User: The target is sugar fermentation stimulation protein A from Ruminococcus sp.

Target sequence: MFENIKIIKTEQKYKNSRFDFYLEADDKKIFVEVKGVTLEEDGIVMFPDAPTERGLKHLNELSLCIDEGYEAYVFFIVQMNDVKYFTSNVKTHKEFAEALIKARQKGVNIIALDCDVKEDSITAMNFVEIKL

Starting minibinder: SPSMIILMLLAAAKALEDSDDPKFWKKLSKKHAKTYKNGIKIYPEKKDEFKWVLETVAKNTKNKELKKFLEELLSQ

Folding the sequences together gives this model.
Amino acid sequence: MFENIKIIKTEQKYKNSRFDFYLEADDKKIFVEVKGVTLEEDGIVMFPDAPTERGLKHLNELSLCIDEGYEAYVFFIVQMNDVKYFTSNVKTHKEFAEALIKARQKGVNIIALDCDVKEDSITAMNFVEIKL
Amino acid sequence: SPSMIILMLLAAAKALEDSDDPKFWKKLSKKHAKTYKNGIKIYPEKKDEFKWVLETVAKNTKNKELKKFLEELLSQ
């Protein structure tokens, strides 16, 4: 958790990847990657909907930044309502699913959000349970 | 955390720029404007920081749809 954002950059390069956001808050340096999620079956949402070598490369490099003292976030934004939980699409891209588990174990913050938010909310979205 | 509120808004805006469902996007963009306004009401001391973050992203992003969304949000 962080506060007092002093630097915010977009499309920030790290090694061979370009991440959506980079920020500095307090004494923390933070990379953020955002993935849209549109694949749904019976309330279960999954990523990716097709093999994604670029997504796999980005996730692996995001995991590497942890070793260099950065913090990392991956947001999965579920673009539908009435979602039970988010999981990785093992059938479609096994390597991505395995990399996501390893990234979480290494300390990458993995967050899934839906868009079914009450009008009096102060956040743009609700947390969705992640089952990997 | 107040800073997480603004980060979640940015993540939502970034993901929605790729949406091919304009009815869903339009409904969601209205929710984003409300949650931003609610956030600065609850955390008025963060108003300048939140504004600065959104302005900085809007100024520097190469993504035209994200830029347009943030500029509209800031004009309210």

Expert: All structures and binding effects discussed here come from computation, not measurement.

User: What does K62Y do in the first round?

Expert: Predicted binding is about the same, so the starting design stays. In a binder loop, Lys62 only grazes the target's Glu11, whereas Tyr62 rests against it and makes a backbone hydrogen bond. That closer contact brings no clear benefit.

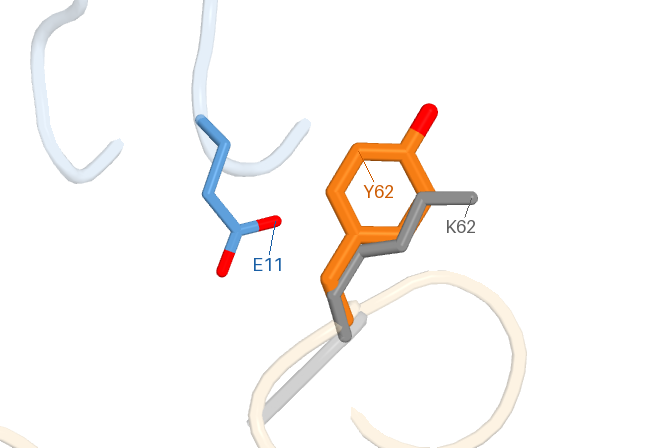
K62Y beside target Glu11, with the old side chain in gray, the new one in orange and the target in blue. The close-ups each come from a single predicted structure, whose polar contacts are dashed; a bond that most other predictions lack is treated as absent in the text.

User: What about N38Q with E49W?

Expert: Predicted affinity is lower, and neither is kept. Asn38, in binder helix 2, hydrogen-bonds to the backbone of target Glu119 and Ser121, and the longer glutamine loses both bonds. In helix 3, Trp49 keeps the bond to target Ile5's backbone but loses contact with Asn4. Either substitution could be responsible.

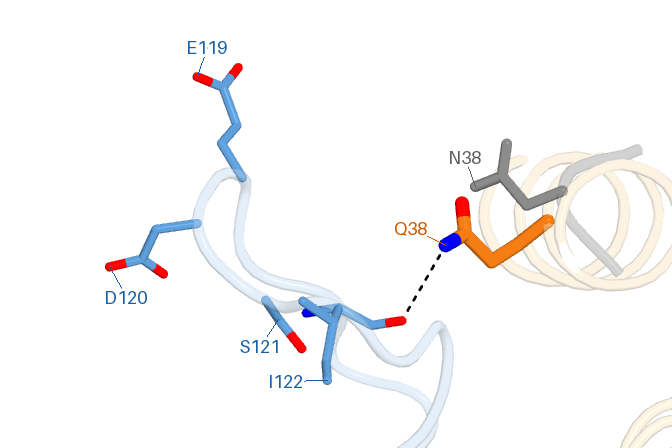
N38Q with target Glu119, Asp120, Ser121 and Ile122.

User: How does F24L fare?

Expert: Predicted binding is much stronger, making this the best design so far. Phe24, in binder helix 2, lies against target Gln79 and Cys115, while the smaller leucine only brushes Gln79. Elsewhere, binder Ala11 gains contact with target Val34 and Ile77. Removing the ring may let the helices settle better, though the local contacts alone don't explain the gain.

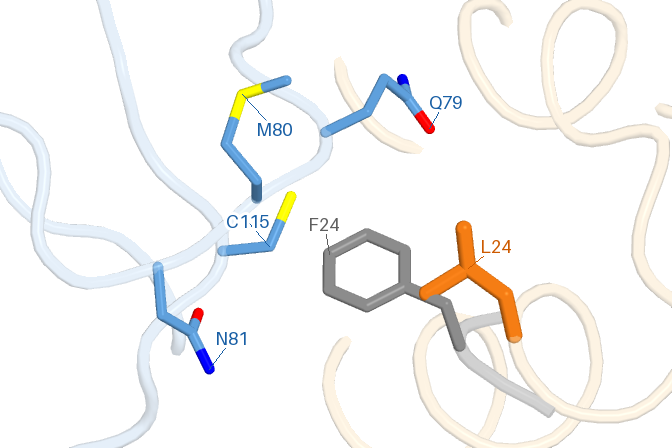
F24L with target Gln79, Met80, Asn81 and Cys115.

User: With Leu24 carried forward, what does M8T do?

Expert: It leaves predicted affinity essentially unchanged, so Met8 stays. From binder helix 1, methionine reaches target Leu113 and Met125, while threonine meets Leu113 and Phe75. One hydrophobic contact seems to stand in for another.

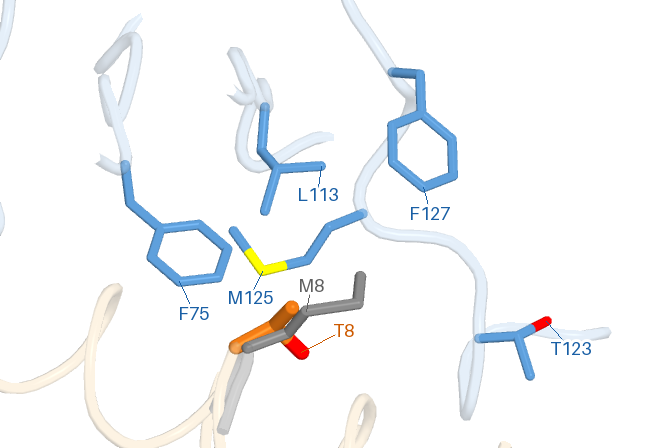
M8T among target Phe75, Leu113, Met125 and Phe127.

User: And P2Y together with K14L?

Expert: Predicted binding is much weaker, and the pair is dropped. Binder Tyr2 keeps proline's contact with target Glu3 and adds Phe2, but neighbouring binder residues lose their hydrogen bonds to Glu3. Binder Leu14 still touches target Asp20, Phe21 and Val34, yet cannot form lysine's salt bridge to Asp20. Losing that charge pair is a plausible cost, although this round doesn't isolate it.

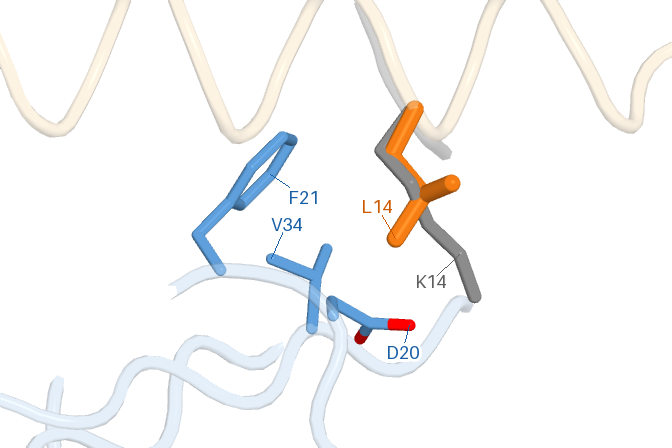
K14L with target Asp20, Phe21 and Val34.

User: What happens with A11I and K34I?

Expert: Predicted affinity is far lower, so both are discarded. Binder Ile11 meets the same target residues as alanine, Val34, Phe75 and Ile77, but the binder shifts position. In helix 2, Ile34 loses the contact lysine makes with target Val117. The shift suggests that a branched side chain may be too bulky at binder position 11, though either substitution could contribute.

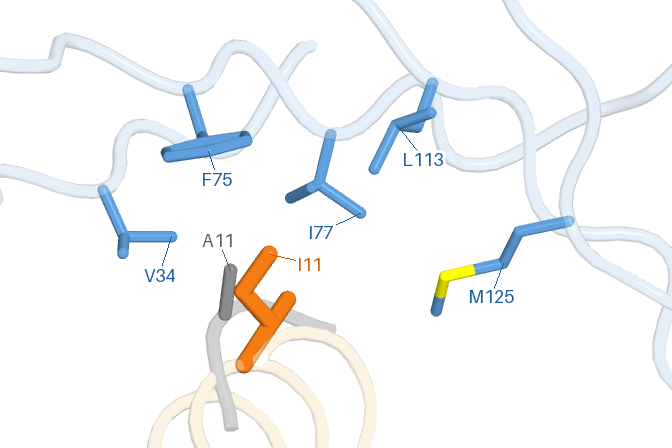
A11I facing target Val34, Phe75 and Ile77.

User: What does the round with L28G show?

Expert: Much weaker predicted binding, so Leu28 stays. This leucine in binder helix 2 sits against target Cys115, and glycine makes no lasting contact. Glycine also tends to destabilize helices, so the cost may reflect both lost packing and a looser helix.

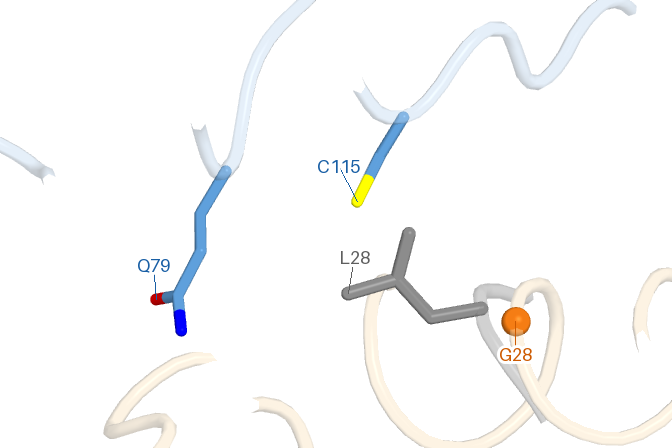
L28G near target Gln79 and Cys115.

User: How about A11L with T35F?

Expert: The pair makes predicted affinity much lower and is not kept. Binder Leu11 retains target Phe75 and Ile77 but trades Val34 for Met125. Binder Phe35 spreads over target Ile122, Thr123 and Ala124, giving up threonine's hydrogen bond to the Ala124 backbone. The binder moves again, consistent with crowding at position 11, although the new ring could also be involved.

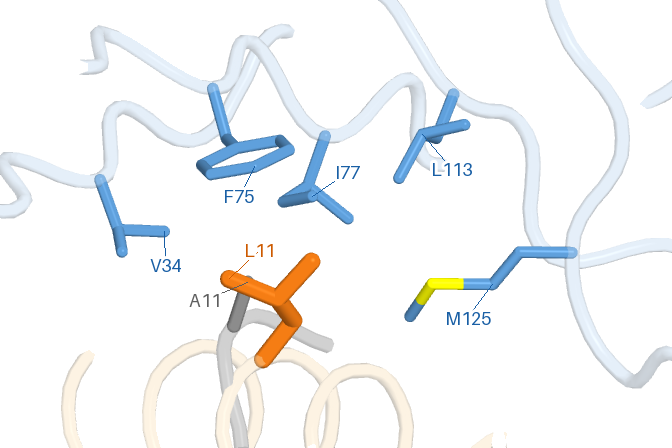
A11L with target Val34, Phe75, Ile77 and Met125.

User: What comes of L10A and L28A?

Expert: Predicted binding is far weaker, so both leucines remain. Binder Ala10 still touches target Phe21, but Ala28 no longer reaches target Cys115. Alanine suits helices, so this result and the glycine one together hint that Leu28's bulk matters. A smaller side chain at position 10 may add to the loss.

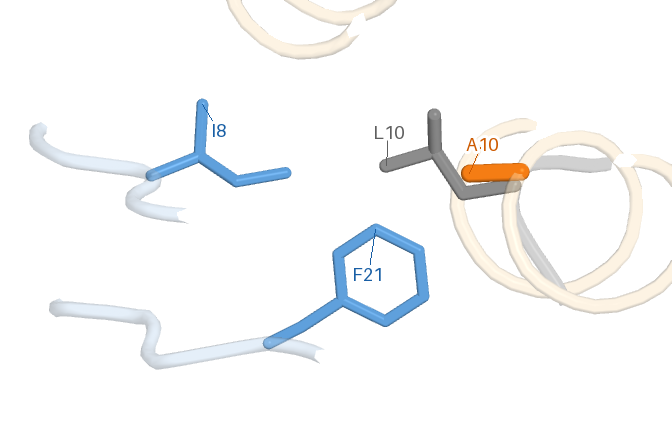
L10A beside target Ile8 and Phe21.

User: And K34H alone?

Expert: Predicted affinity is much lower, and Lys34 stays. The binder's lysine lies along target Val117, which histidine hardly reaches. Binder His32 also loses target Cys115, and binder Lys62 loses its backbone hydrogen bond to target Glu11. A long, flexible chain may fit better here, though these modest changes don't fully explain so large an effect.

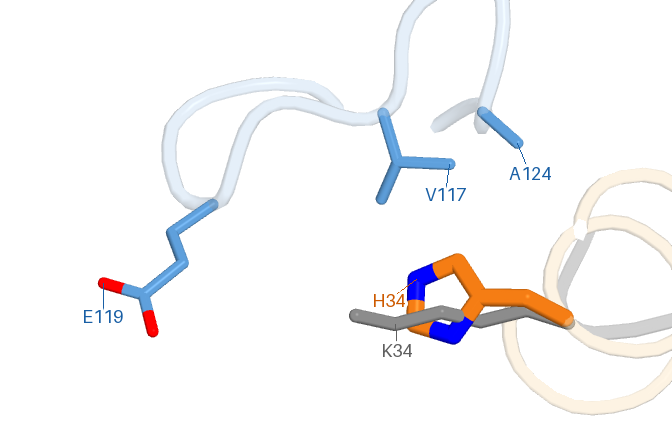
K34H with target Val117, Glu119 and Ala124.

User: What do L10Q and K27S do together?

Expert: They make predicted binding weaker, and neither is carried forward. Binder Gln10 keeps leucine's contact with target Phe21 and adds Leu23, while binder Ser27 loses lysine's faint contact with target Asn81. Placing a polar amide against hydrophobic side chains may be the cost, but the two effects aren't separated.

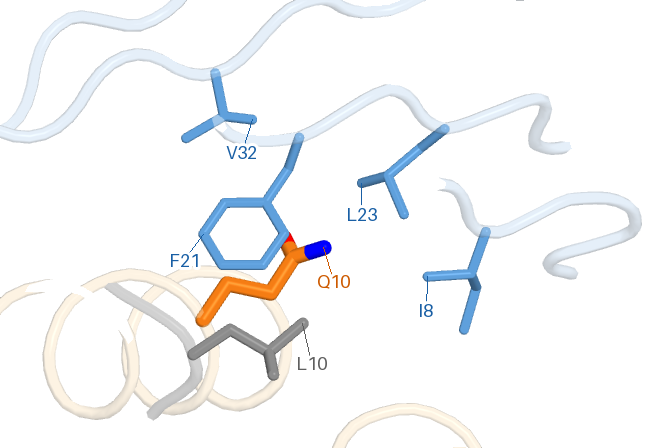
L10Q among target Ile8, Phe21, Leu23 and Val32.

User: What is the effect of T61S?

Expert: Predicted affinity hardly changes, and the best design so far stands. In a binder loop, Thr61 touches target Thr10 and hydrogen-bonds to Glu11. Serine holds neither contact, which suggests that they contribute little.

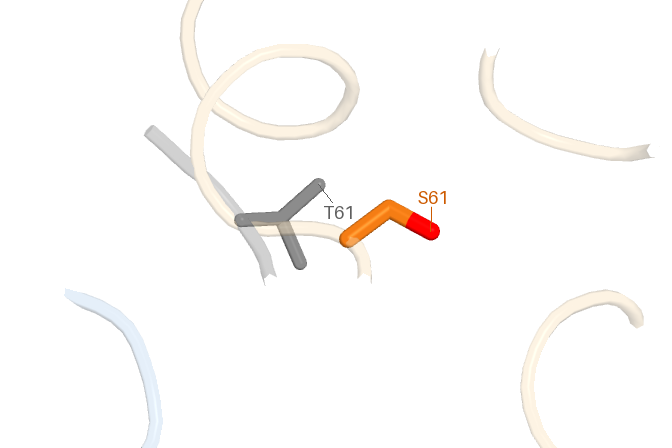
T61S, with the old binder laid onto the new pose and no target residue close enough to draw.

User: How does K34H fare alongside L66F?

Expert: Predicted binding is weaker, so the pair is set aside. This time binder His34 contacts target Val117 and Ala124 and hydrogen-bonds to the Ser121 backbone. In binder helix 4, Phe66 loses leucine's contact with target Phe21. The loss is smaller than with K34H alone, perhaps because the histidine sits differently.

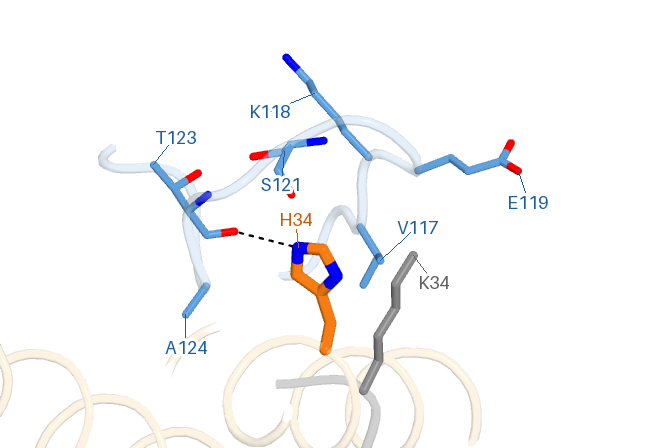
K34H with target Val117, Ser121 and Ala124.

User: What about A11P with K14R?

Expert: Predicted affinity is far lower, and both are dropped. Binder Pro11 keeps only a trace of contact with target Ile77, where alanine also meets Val34 and Phe75. Binder Arg14 retains target Val34 but loses Phe21 and the Asp20 salt bridge. Positive charge alone doesn't preserve that bridge here, though proline may also be distorting the helix.

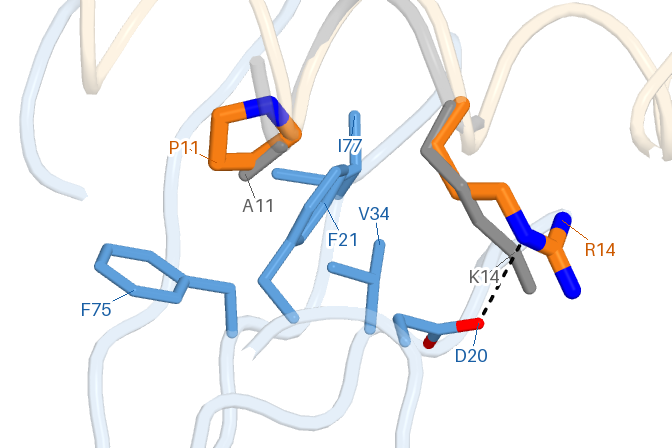
K14R and A11P with target Asp20, Phe21, Val34, Phe75 and Ile77.

User: And the round with E49I and W52K?

Expert: Predicted binding is much the same, so neither is adopted. Binder Ile49 rests against target Ile5 instead of hydrogen-bonding to its backbone. Binder Lys52 replaces tryptophan's broad contact, from target Ile5 through Ile8, with a hydrogen bond to the Lys6 backbone. This stretch of the target appears to accept varied chemistry.

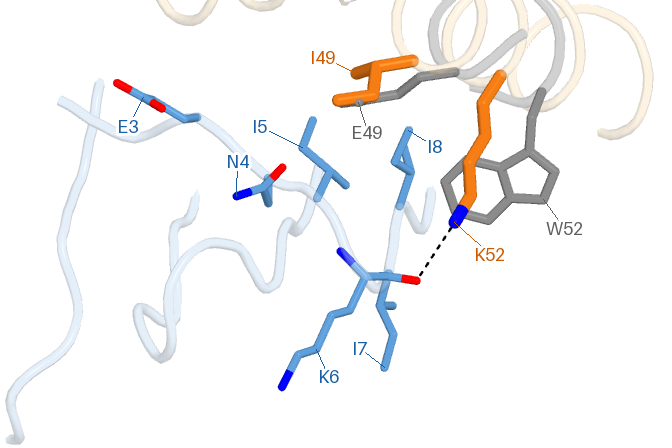
W52K and E49I along target residues Glu3 through Ile8.

User: What happens with T35M and W52F?

Expert: Predicted affinity is higher, and this becomes the best design so far. Binder Met35 gives up threonine's hydrogen bond to target Ala124 but touches both Ala124 and Met125. Binder Phe52 keeps just Ile5 and Ile8 of tryptophan's target partners. Binder Met4 also gains target Phe75, Ile111 and Phe127, while the binder's tip loses contacts with target Glu3. Better hydrophobic fit is a plausible reason, but neither substitution can take the credit alone.

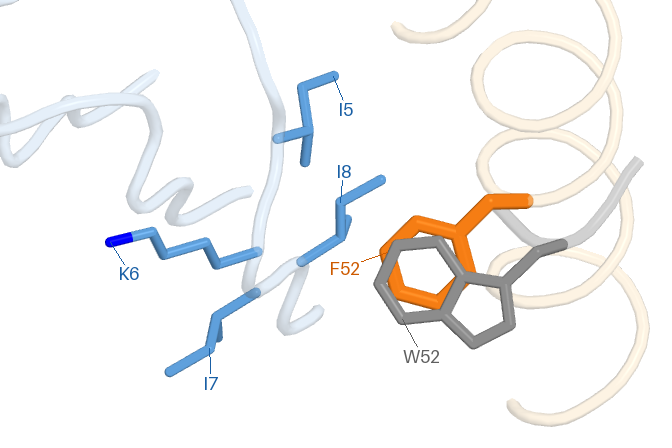
W52F beside target Ile5, Lys6, Ile7 and Ile8.

User: On that design, what does A11P do by itself?

Expert: Predicted binding is weaker, so Ala11 stays. The binder's proline keeps target Val34 and Phe75 and even adds Ile77, so lost contact at this position isn't the explanation. Proline lacks the backbone hydrogen that a helix uses for bonding, and may strain helix 1.

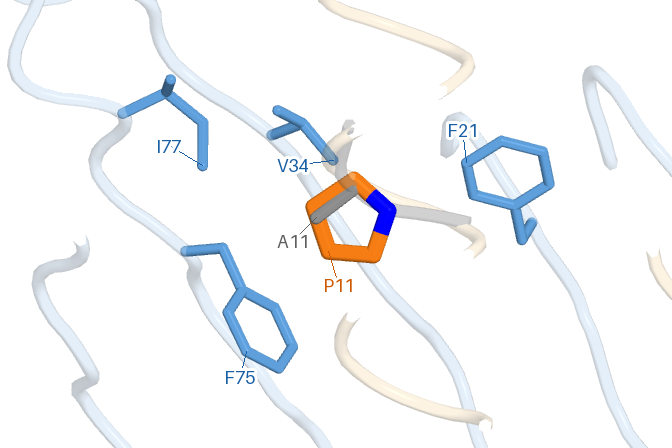
A11P with target Phe21, Val34, Phe75 and Ile77.

User: How do L7F and F52W turn out?

Expert: Predicted affinity is much lower, and neither is kept. Binder Leu7 nestles against target Phe2, Tyr73 and Phe75. Phenylalanine loses Tyr73 and adds Ile8, Phe21, Leu23 and Val32 as the binder shifts. The restored binder Trp52 touches target Ile5 and Lys6 but misses Ile8. The larger ring at position 7 may displace the helix despite its wider reach, and the reversal at 52 may cost something too.

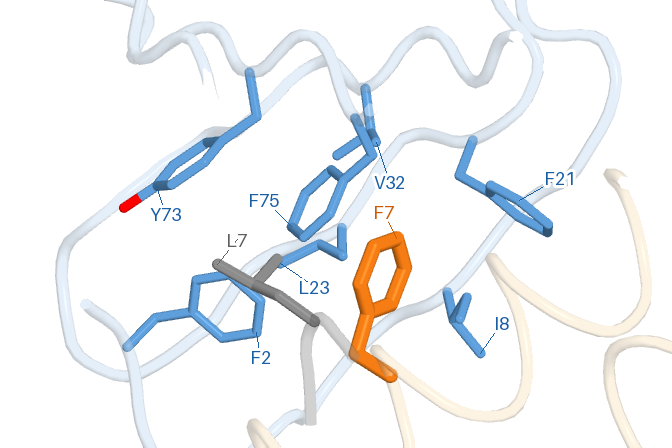
L7F among target Phe2, Ile8, Phe21, Leu23, Val32, Tyr73 and Phe75.

User: What about I6K with L7A?

Expert: They give far weaker predicted binding and are dropped. Binder Lys6 keeps isoleucine's contact with target Ile5 and adds a hydrogen bond to the Phe2 backbone. Binder Ala7 still meets target Phe2 and Phe75 but loses Tyr73. Alanine may underfill this aromatic site, though the new charge next door could also be unfavorable.

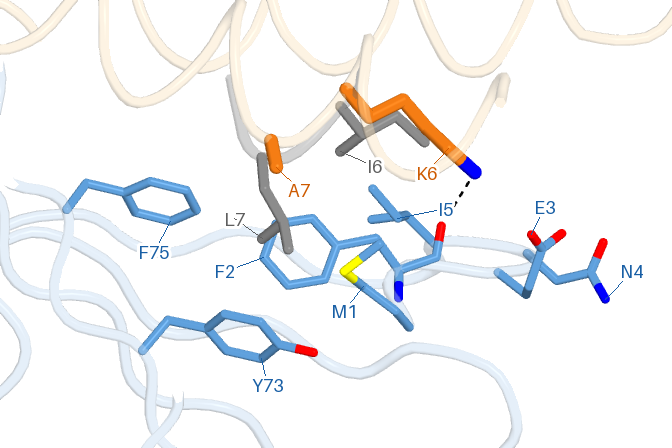
L7A and I6K with target Phe2, Ile5, Tyr73 and Phe75.

User: Which design is best overall?

Expert: The one carrying F24L, T35M and W52F. Its predicted binding is much stronger than the starting design's, and its interface is modelled with confidence.

Final sequence: SPSMIILMLLAAAKALEDSDDPKLWKKLSKKHAKMYKNGIKIYPEKKDEFKFVLETVAKNTKNKELKKFLEELLSQ

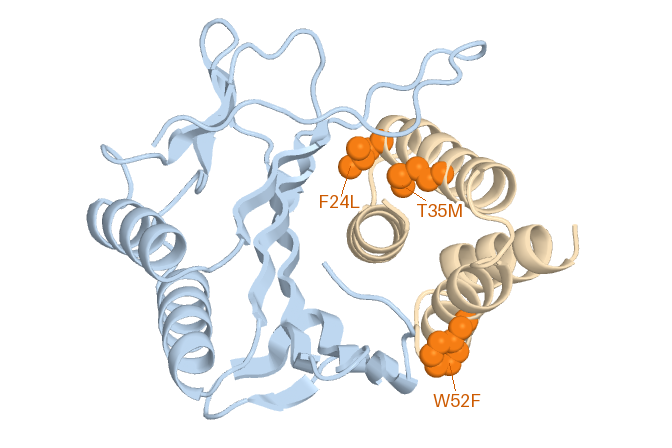
The final complex, with the target in pale blue, the binder in pale orange and the F24L, T35M and W52F side chains as orange spheres.

User: What does this target want from a binder?

Expert: The predictions favor a closely sized hydrophobic face on binder helix 1. Leu7 fits target Phe2, Tyr73 and Phe75, binder Leu10 covers target Phe21 and Leu23, and the small binder Ala11 sits against target Val34 and Phe75. The binder's Met4 and Met8 extend that face toward target Phe127, and its Lys14 pairs with target Asp20.

On helix 2, they favor leucine over phenylalanine at 24, near target Gln79 and Cys115, which is the clearest single gain. They also favor keeping Leu28, although it has no steady target contact in the final model, and Lys34, which there hydrogen-bonds to target Ser121's backbone. Binder Met35 and Phe52 are favored as a pair, the first against target Ala124 and Met125, the second against target Ile5 and Ile8. Binder positions 8, 61 and 62 tolerate the substitutions tried.

Single substitutions argue against proline at binder position 11, glycine at 28 and histidine at 34. Less certainly, because they come from paired substitutions, the predictions disfavor extra bulk at 7 or 11, alanine at 7, a small or polar residue at 10, and any loss of the salt bridge from 14.